The binder covers a helical face of its target, a nucleotidyltransferase domain-containing protein from Alphaproteobacteria, together with the neighbouring strands and loops. This surface mixes charged side chains with aromatic and aliphatic ones.

The target sequence: MTNPARSQLDERVRPKAAKHLRQFSREVNGRFPGQVSKILLFGSRARGDAKSKSDYDVAVVMTAIDDRRAVDHQLADLAYPHILAGVHIRPMSVPASALDGGADRPLIANLKRDGLEVGHGP

The starting minibinder, of 86 residues: MSEELRKALKEAKETEEEISYEEAEELAEKIVKYAKKAVEEGEDVEVEVGRKMYYFFWQKGMEEMGSLESEFLGKGRFSVRFKAPR

Structure prediction before any mutation:
């Protein structure tokens, strides 16, 4: 069964970028087993209005986050090989509970409006 | 512009890719502190940074404002701008 979010991803980004984003998603789930709710592309790449050098803004939505800075450093380290390969992934962690509230925080509004699923926790 | 801010901006411009995340973020937090003071006094602040400091500013900007005023300068360098209220 085809994942609808993967189908939308393939419509918005080039095949190389989609491959790297999906691999990044697998690596994140491997590093944080049982802790990832979903992984969302957002920003100009998700909207389809990115310039050729735009980063791939990625929110890793997690069920709980104890040490946000440590998690975000690990995400950045997972992104680095993709950056070296020309796919500039810019990751950040987001607690899943943040998505349950209203969209009065700008980041949450962006994710709800534009977020495009590139990965899913088990 | 204060002397502390001038020194921090110079240090940020001179940072290299191999500094640790901890070192990059300590300098970035210092810049945020001093830049906020300058902005409160009506001055815009612009700083050139490498990737690790840029990610910190980007994450902080996205969480607090939903955006970050920045520009990719090429070769792993970024310009980040802190603007005074109008």
């Amino acid at each position: 069964m085809t994942n609808p979010a993967r189908s939308q991803l393939d419509e918005r980004v080039r095949p190389k970028a989609a491959k790297h984003l999906r691999q990044f998603s697998r690596e994140v789930n491997g590093r944080f087993p049982g802790q990832v709710s979903k992984i969302l592309l957002f920003g100009s790449r998700a909207r389809g209005d990115a310039k050729s050098k735009s980063d791939y803004d990625v929110a890793v939505v997690m069920t709980a986050i104890d040490d946000r800075r440590a998690v975000d450093h690990q995400l950045a380290d997972l992104a680095y090989p993709h950056i070296l390969a020309g796919v500039h992934i810019r990751p950040m962690s987001v607690p899943a509970s943040a998505l349950d509230g209203g969209a009065d925080r700008p980041l949450i509004a962006n994710l709800k409006r534009d977020g495009l699923e590139v990965g899913h926790g088990p | 512009m204060s002397e502390e801010l001038r020194k921090a901006l110079k240090e940020a411009k001179e940072t290299e890719e191999e500094i640790s995340y901890e070192e990059a973020e300590e300098l970035a937090e210092k810049i945020v502190k001093y830049a906020k003071k300058a902005v409160e006094e009506g001055e815009d602040v612009e700083v050139e940074v490498g990737r690790k400091m840029y990610y910190f500013f980007w994450q902080k900007g996205m969480e607090e404002m939903g955006s970050l005023e920045s520009e990719f300068l090429g070769k792993g360098r970024f310009s980040v701008r802190f603007k005074a209220p109008r």

The binder initially meets the target mainly through its second and third helices. Nothing here is measured in a laboratory: structures and binding outcomes alike are computed. Each trial changes the best design so far, called the parent.

Problem: How does Y21E+L68V compare with the starting design?

Solution: It comes out ahead in the prediction and becomes the parent. Binder position 21 gives up target A76 and D77 but gains a hydrogen bond to H73, while V68 adds a backbone hydrogen bond to target R90. Either change could be responsible.

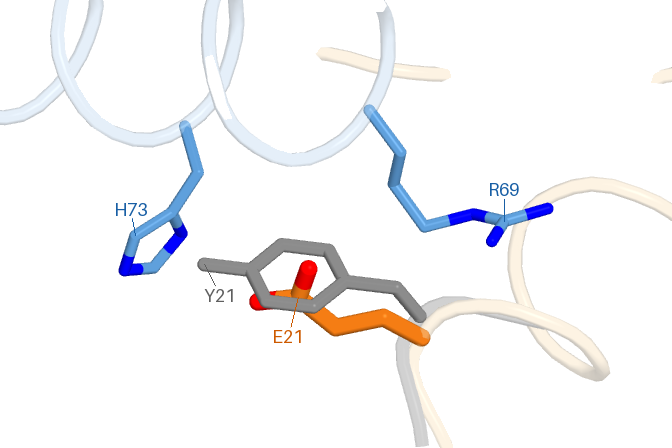
Y21E near target R69 and H73, with the old side chain gray, the new one orange and target residues blue. Here and below, any dashes link polar atoms that lie close in one sampled model; only those that persist from model to model count as bonds in the text.

Problem: What does Y55F+Q59V do in the third helix?

Solution: The pair is computed to be strongly favorable and is carried forward. Without its hydroxyl, the binder's ring reaches target I83 and P91 as well as A76. Binder V59 loses a hydrogen bond to target D72 but still touches M92. Nonpolar side chains plausibly suit this largely hydrophobic patch.

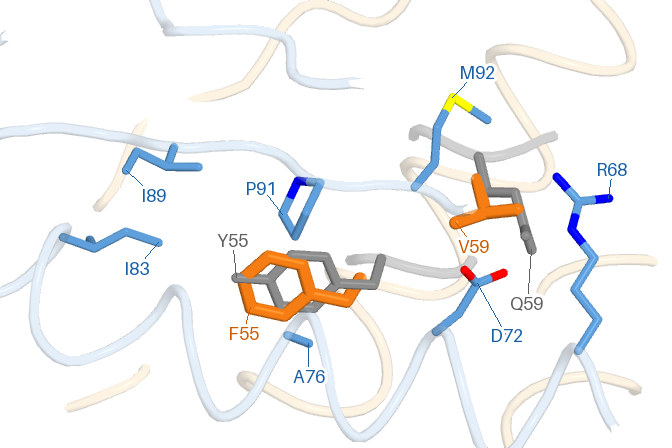
Y55F+Q59V with target D72, A76, I83, P91 and M92.

Problem: How does E25N+F55Y+E63D fare?

Solution: It falls behind the parent in the prediction. Binder N25 cannot keep the salt bridge to target R69, and Y55 trades target I83 and P91 for a hydrogen bond to the A76 backbone. Binder D63 preserves the salt bridge to target R68, making it the least likely cause.

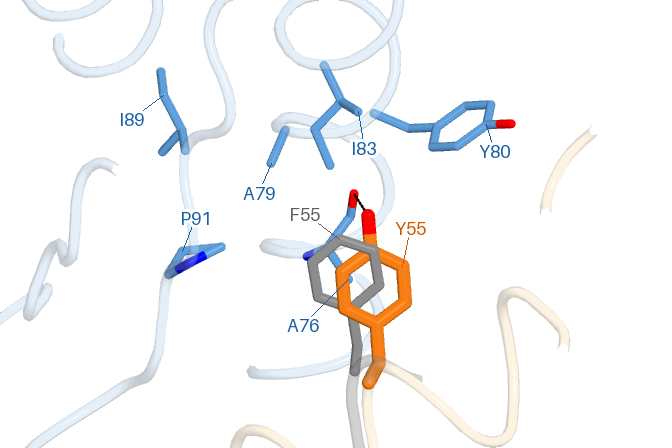
F55Y beside target A76, I83 and P91.

Problem: What follows from adding two rings with E21H+E22W?

Solution: The computed effect is unfavorable. The rings merely reproduce the glutamates' contacts with target R69 and H73. Elsewhere, binder Y54 and F78 lose target H88, which may explain the decline.

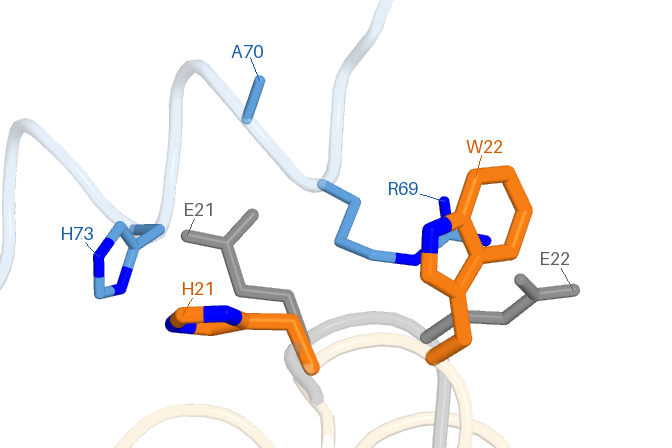
E21H+E22W near target R69, A70 and H73.

Problem: Where does F55P+E63Q+F72W land?

Solution: It comes out about level in the prediction, so the parent stays. Binder P55 keeps only target A76, Q63 loses the salt bridge to target R68, and W72 leaves target Y80. New contacts from binder K52 and F56 to target H73 may compensate.

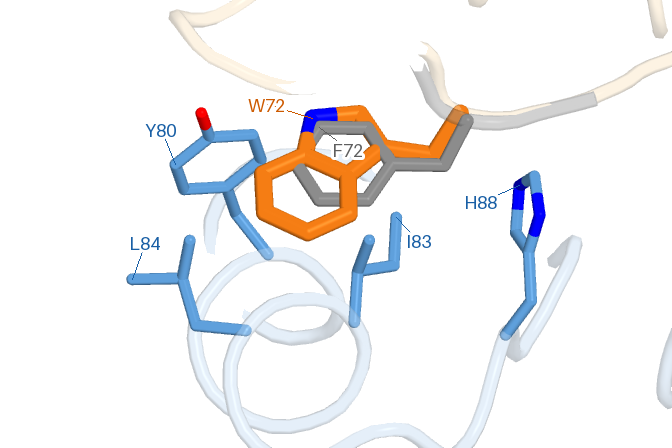
F72W with target Y80, I83, L84 and H88.

Problem: What about F55Y+F72P?

Solution: The prediction puts it far behind. Binder Y55 exchanges target I83 and P91 for D72, and binder P72 exchanges target Y80, I83 and L84 for H88. Both surrender hydrophobic packing, and proline may also disturb its strand.

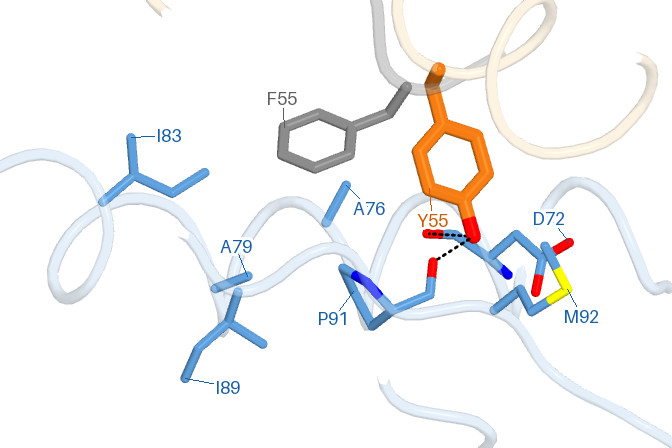
F55Y among target D72, A76, I83 and P91.

Problem: Does E22Q+M62F help or hurt?

Solution: It is computed to be unfavorable. Binder F62 adds target L107 to its contacts with F42 and M92, but Q22 only grazes target R69, which binder E21 also loses. Removing a negative charge near that arginine may outweigh the extra packing.

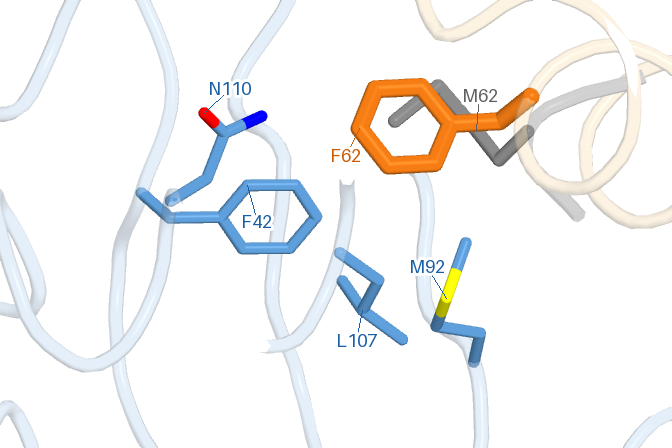
M62F beside target F42, M92 and L107.

Problem: What happens with E21F+R51I+F55I?

Solution: This design comes out ahead in the prediction and is the new parent. In a shifted pose, binder position 21 moves from target R69 and H73 to A76, D77 and Y80. Binder I51 forfeits a salt bridge to target D77 but adds I83 and L84 to Y80, while binder I55 retains target A76 and I83. Together they appear to cover the target helix's nonpolar face. Binder E17 and E25 also gain hydrogen bonds to target Y80 and H73, respectively.

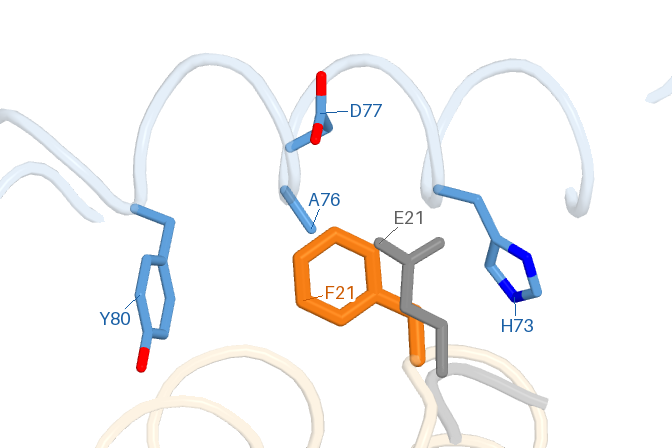
E21F with target H73, A76, D77 and Y80.

Problem: How does this parent respond to F21E+M65I?

Solution: The computed result is strongly unfavorable. Binder E21 returns to target R69 and H73, the pose shifts, and the hydrogen bonds from binder E17 and E25 vanish. Binder position 65 has no lasting contact either way, so losing the ring is the likelier cause.

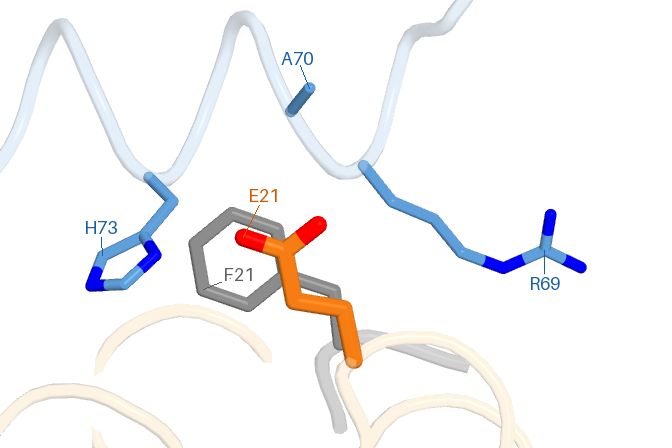
F21E near target R69, A70 and H73.

Problem: What does F21E+I55F+W58V bring?

Solution: It lands far behind in the prediction. Binder W58 lies against target F42, D57, R90 and M92 and hydrogen-bonds to the backbone of R90 and P91, whereas valine touches only R90. Binder F55 swaps target I83 for P91, and E21 again leaves the patch around target Y80, so the cost cannot be assigned to one change.

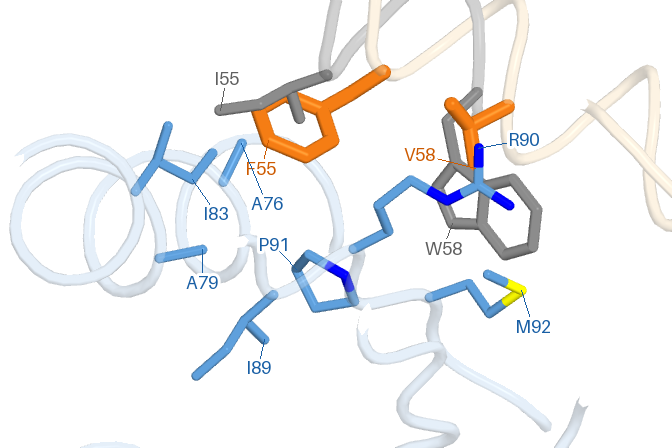
I55F+W58V with target A76, I83, R90, P91 and M92.

Problem: And A12L+W58V+E71K?

Solution: This too is computed to be strongly unfavorable. Binder positions 12 and 71 make no stable contact before or after, while V58 again keeps only target R90. Valine is probably too small to replace the broad indole, and its side chain cannot hydrogen-bond.

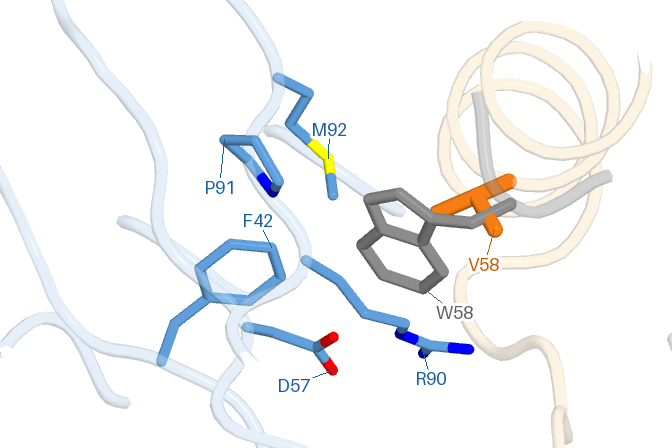
W58V among target F42, D57, R90, P91 and M92.

Problem: What if two acids become amides, in E22N+E25Q?

Solution: The prediction is essentially unchanged, and the parent is retained. Binder Q25 loses target H73 and replaces its salt bridge to R69 with a hydrogen bond to that residue's backbone. Binder N22 now hydrogen-bonds to target H73, perhaps balancing the exchange.

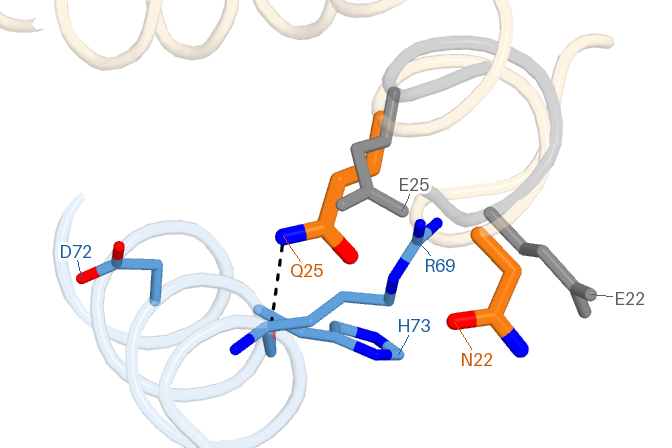
E22N+E25Q near target R69, D72 and H73.

Problem: How does E17W+E22H+F72T turn out?

Solution: It comes out behind in the prediction. Binder H22 and T72 keep their respective target partners, H73 and H88, but W17 loses the hydrogen bond to target Y80. That may matter, as may the bonds lost from binder W58 and V68 to target P91 and R90.

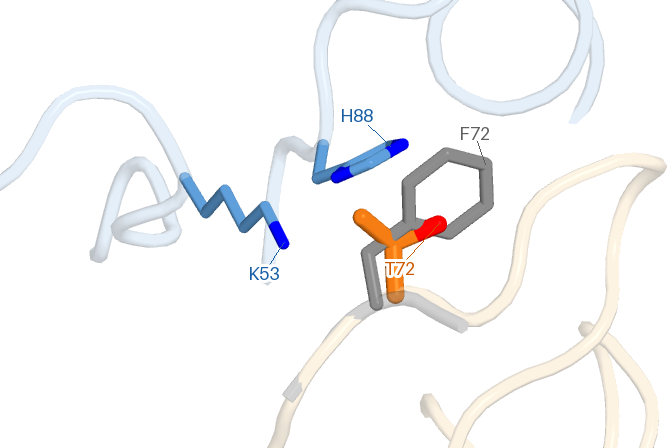
F72T beside target K53 and H88.

Problem: What is the effect of F21E+F72T?

Solution: Its computed effect is strongly unfavorable. Binder E21 touches only target H73, T72 scarcely reaches target H88, and the pose shifts. As in the other F21E trials, binder E17 and E25 lose their hydrogen bonds, suggesting that the phenylalanine helps seat the whole helix.

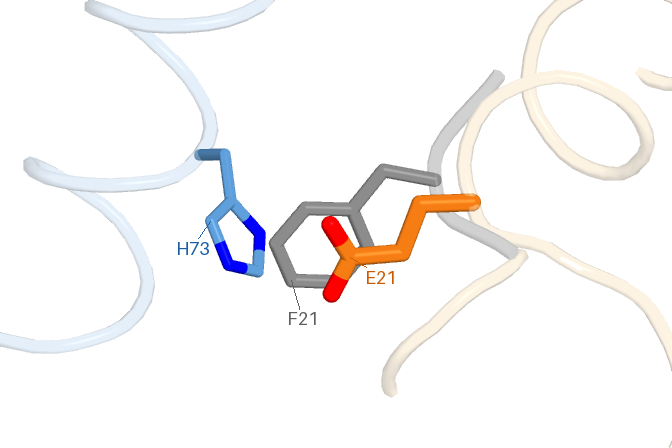
F21E next to target H73.

Problem: How do the shorter side chains of E25D+E29S+I55V compare?

Solution: They roughly tie in the prediction and are not kept. Binder D25 preserves the links to target R69 and H73, though S29 loses its salt bridge and V55 only brushes target A76, I83 and P91. These binder positions seem to allow some trimming.

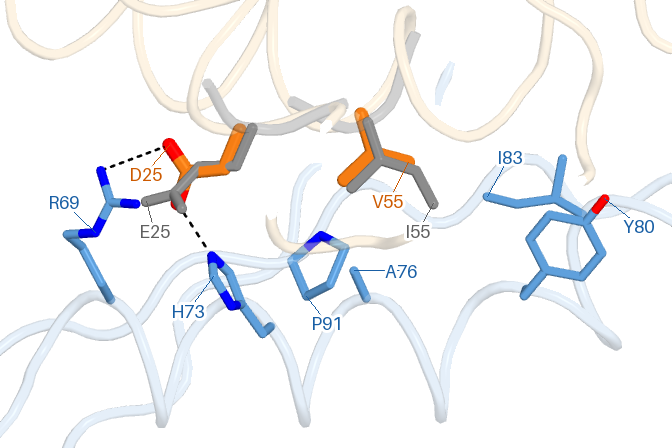
E25D+I55V with target R69, H73, A76 and I83.

Problem: Where does E17D+I51M+K52R stand?

Solution: Far behind, in the prediction. Binder D17 loses target Y80, M51 loses target I83 and L84, and R52 turns from target Y80 to H73. The pose shifts and binder F21 leaves its patch, so the loss probably spreads beyond any one side chain.

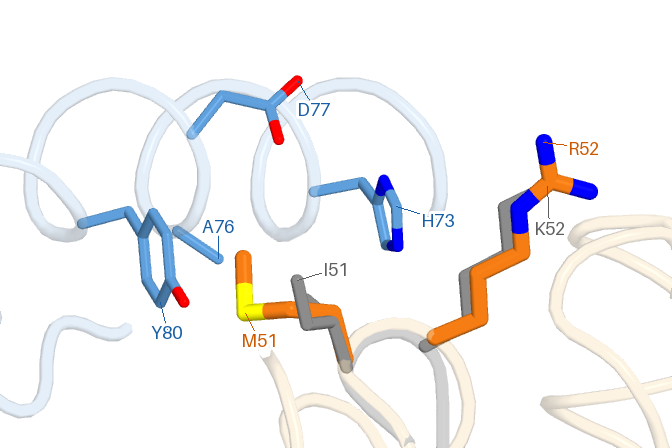
I51M+K52R near target H73, A76, D77 and Y80.

Problem: What comes of I51L+F72S?

Solution: The pair is computed to be strongly unfavorable. In the parent, I51 touches target Y80, I83 and L84, and F72 touches target H88. The variant cannot be placed reliably on the target, so contacts cannot explain the result.

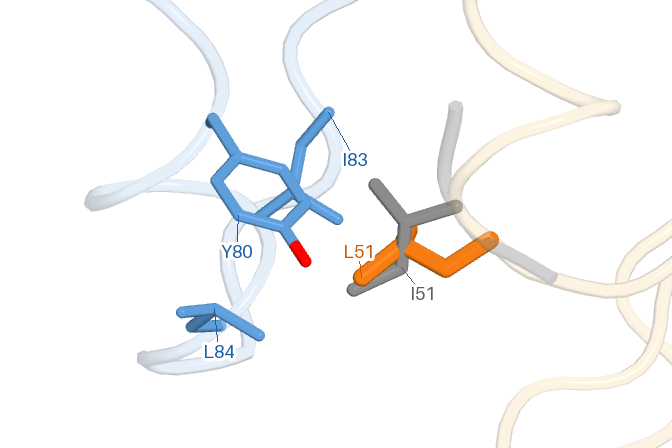
I51L with target Y80, I83 and L84.

The best design overall carries Y21F+R51I+Y55I+Q59V+L68V. It comes out far ahead of the start in the prediction, with a confidently modelled interface.

Its sequence: MSEELRKALKEAKETEEEISFEEAEELAEKIVKYAKKAVEEGEDVEVEVGIKMYIFFWVKGMEEMGSVESEFLGKGRFSVRFKAPR

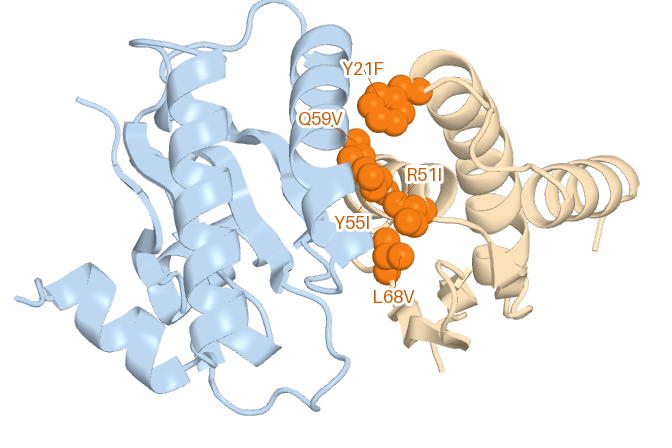
The final complex, with the target pale blue, the binder pale orange and side chains that differ from the start as orange spheres.

What does this target want from a binder? The predictions favor hydrophobic cover over target A76, Y80, I83 and L84, supplied by phenylalanine at binder position 21 and isoleucines at 51 and 55, although these three arrive together. They also favor tryptophan at binder position 58, spanning target F42, D57, R90 and M92. Binder V59 and V68 belong to favorable pairs, but neither is tested alone.

Around this core, the predictions favor a glutamate at binder position 17 reaching target Y80, and a polar side chain at 25 facing target R69 and H73, where acid and amide both appear acceptable. Binder F72 is worth keeping aromatic, since every design with a non-aromatic replacement falls behind, albeit alongside other changes.

In this binder, the predictions argue against glutamate at 21 once the hydrophobic cluster is present, valine at 58, tyrosine at 55, and assuming that methionine or leucine can stand in for I51.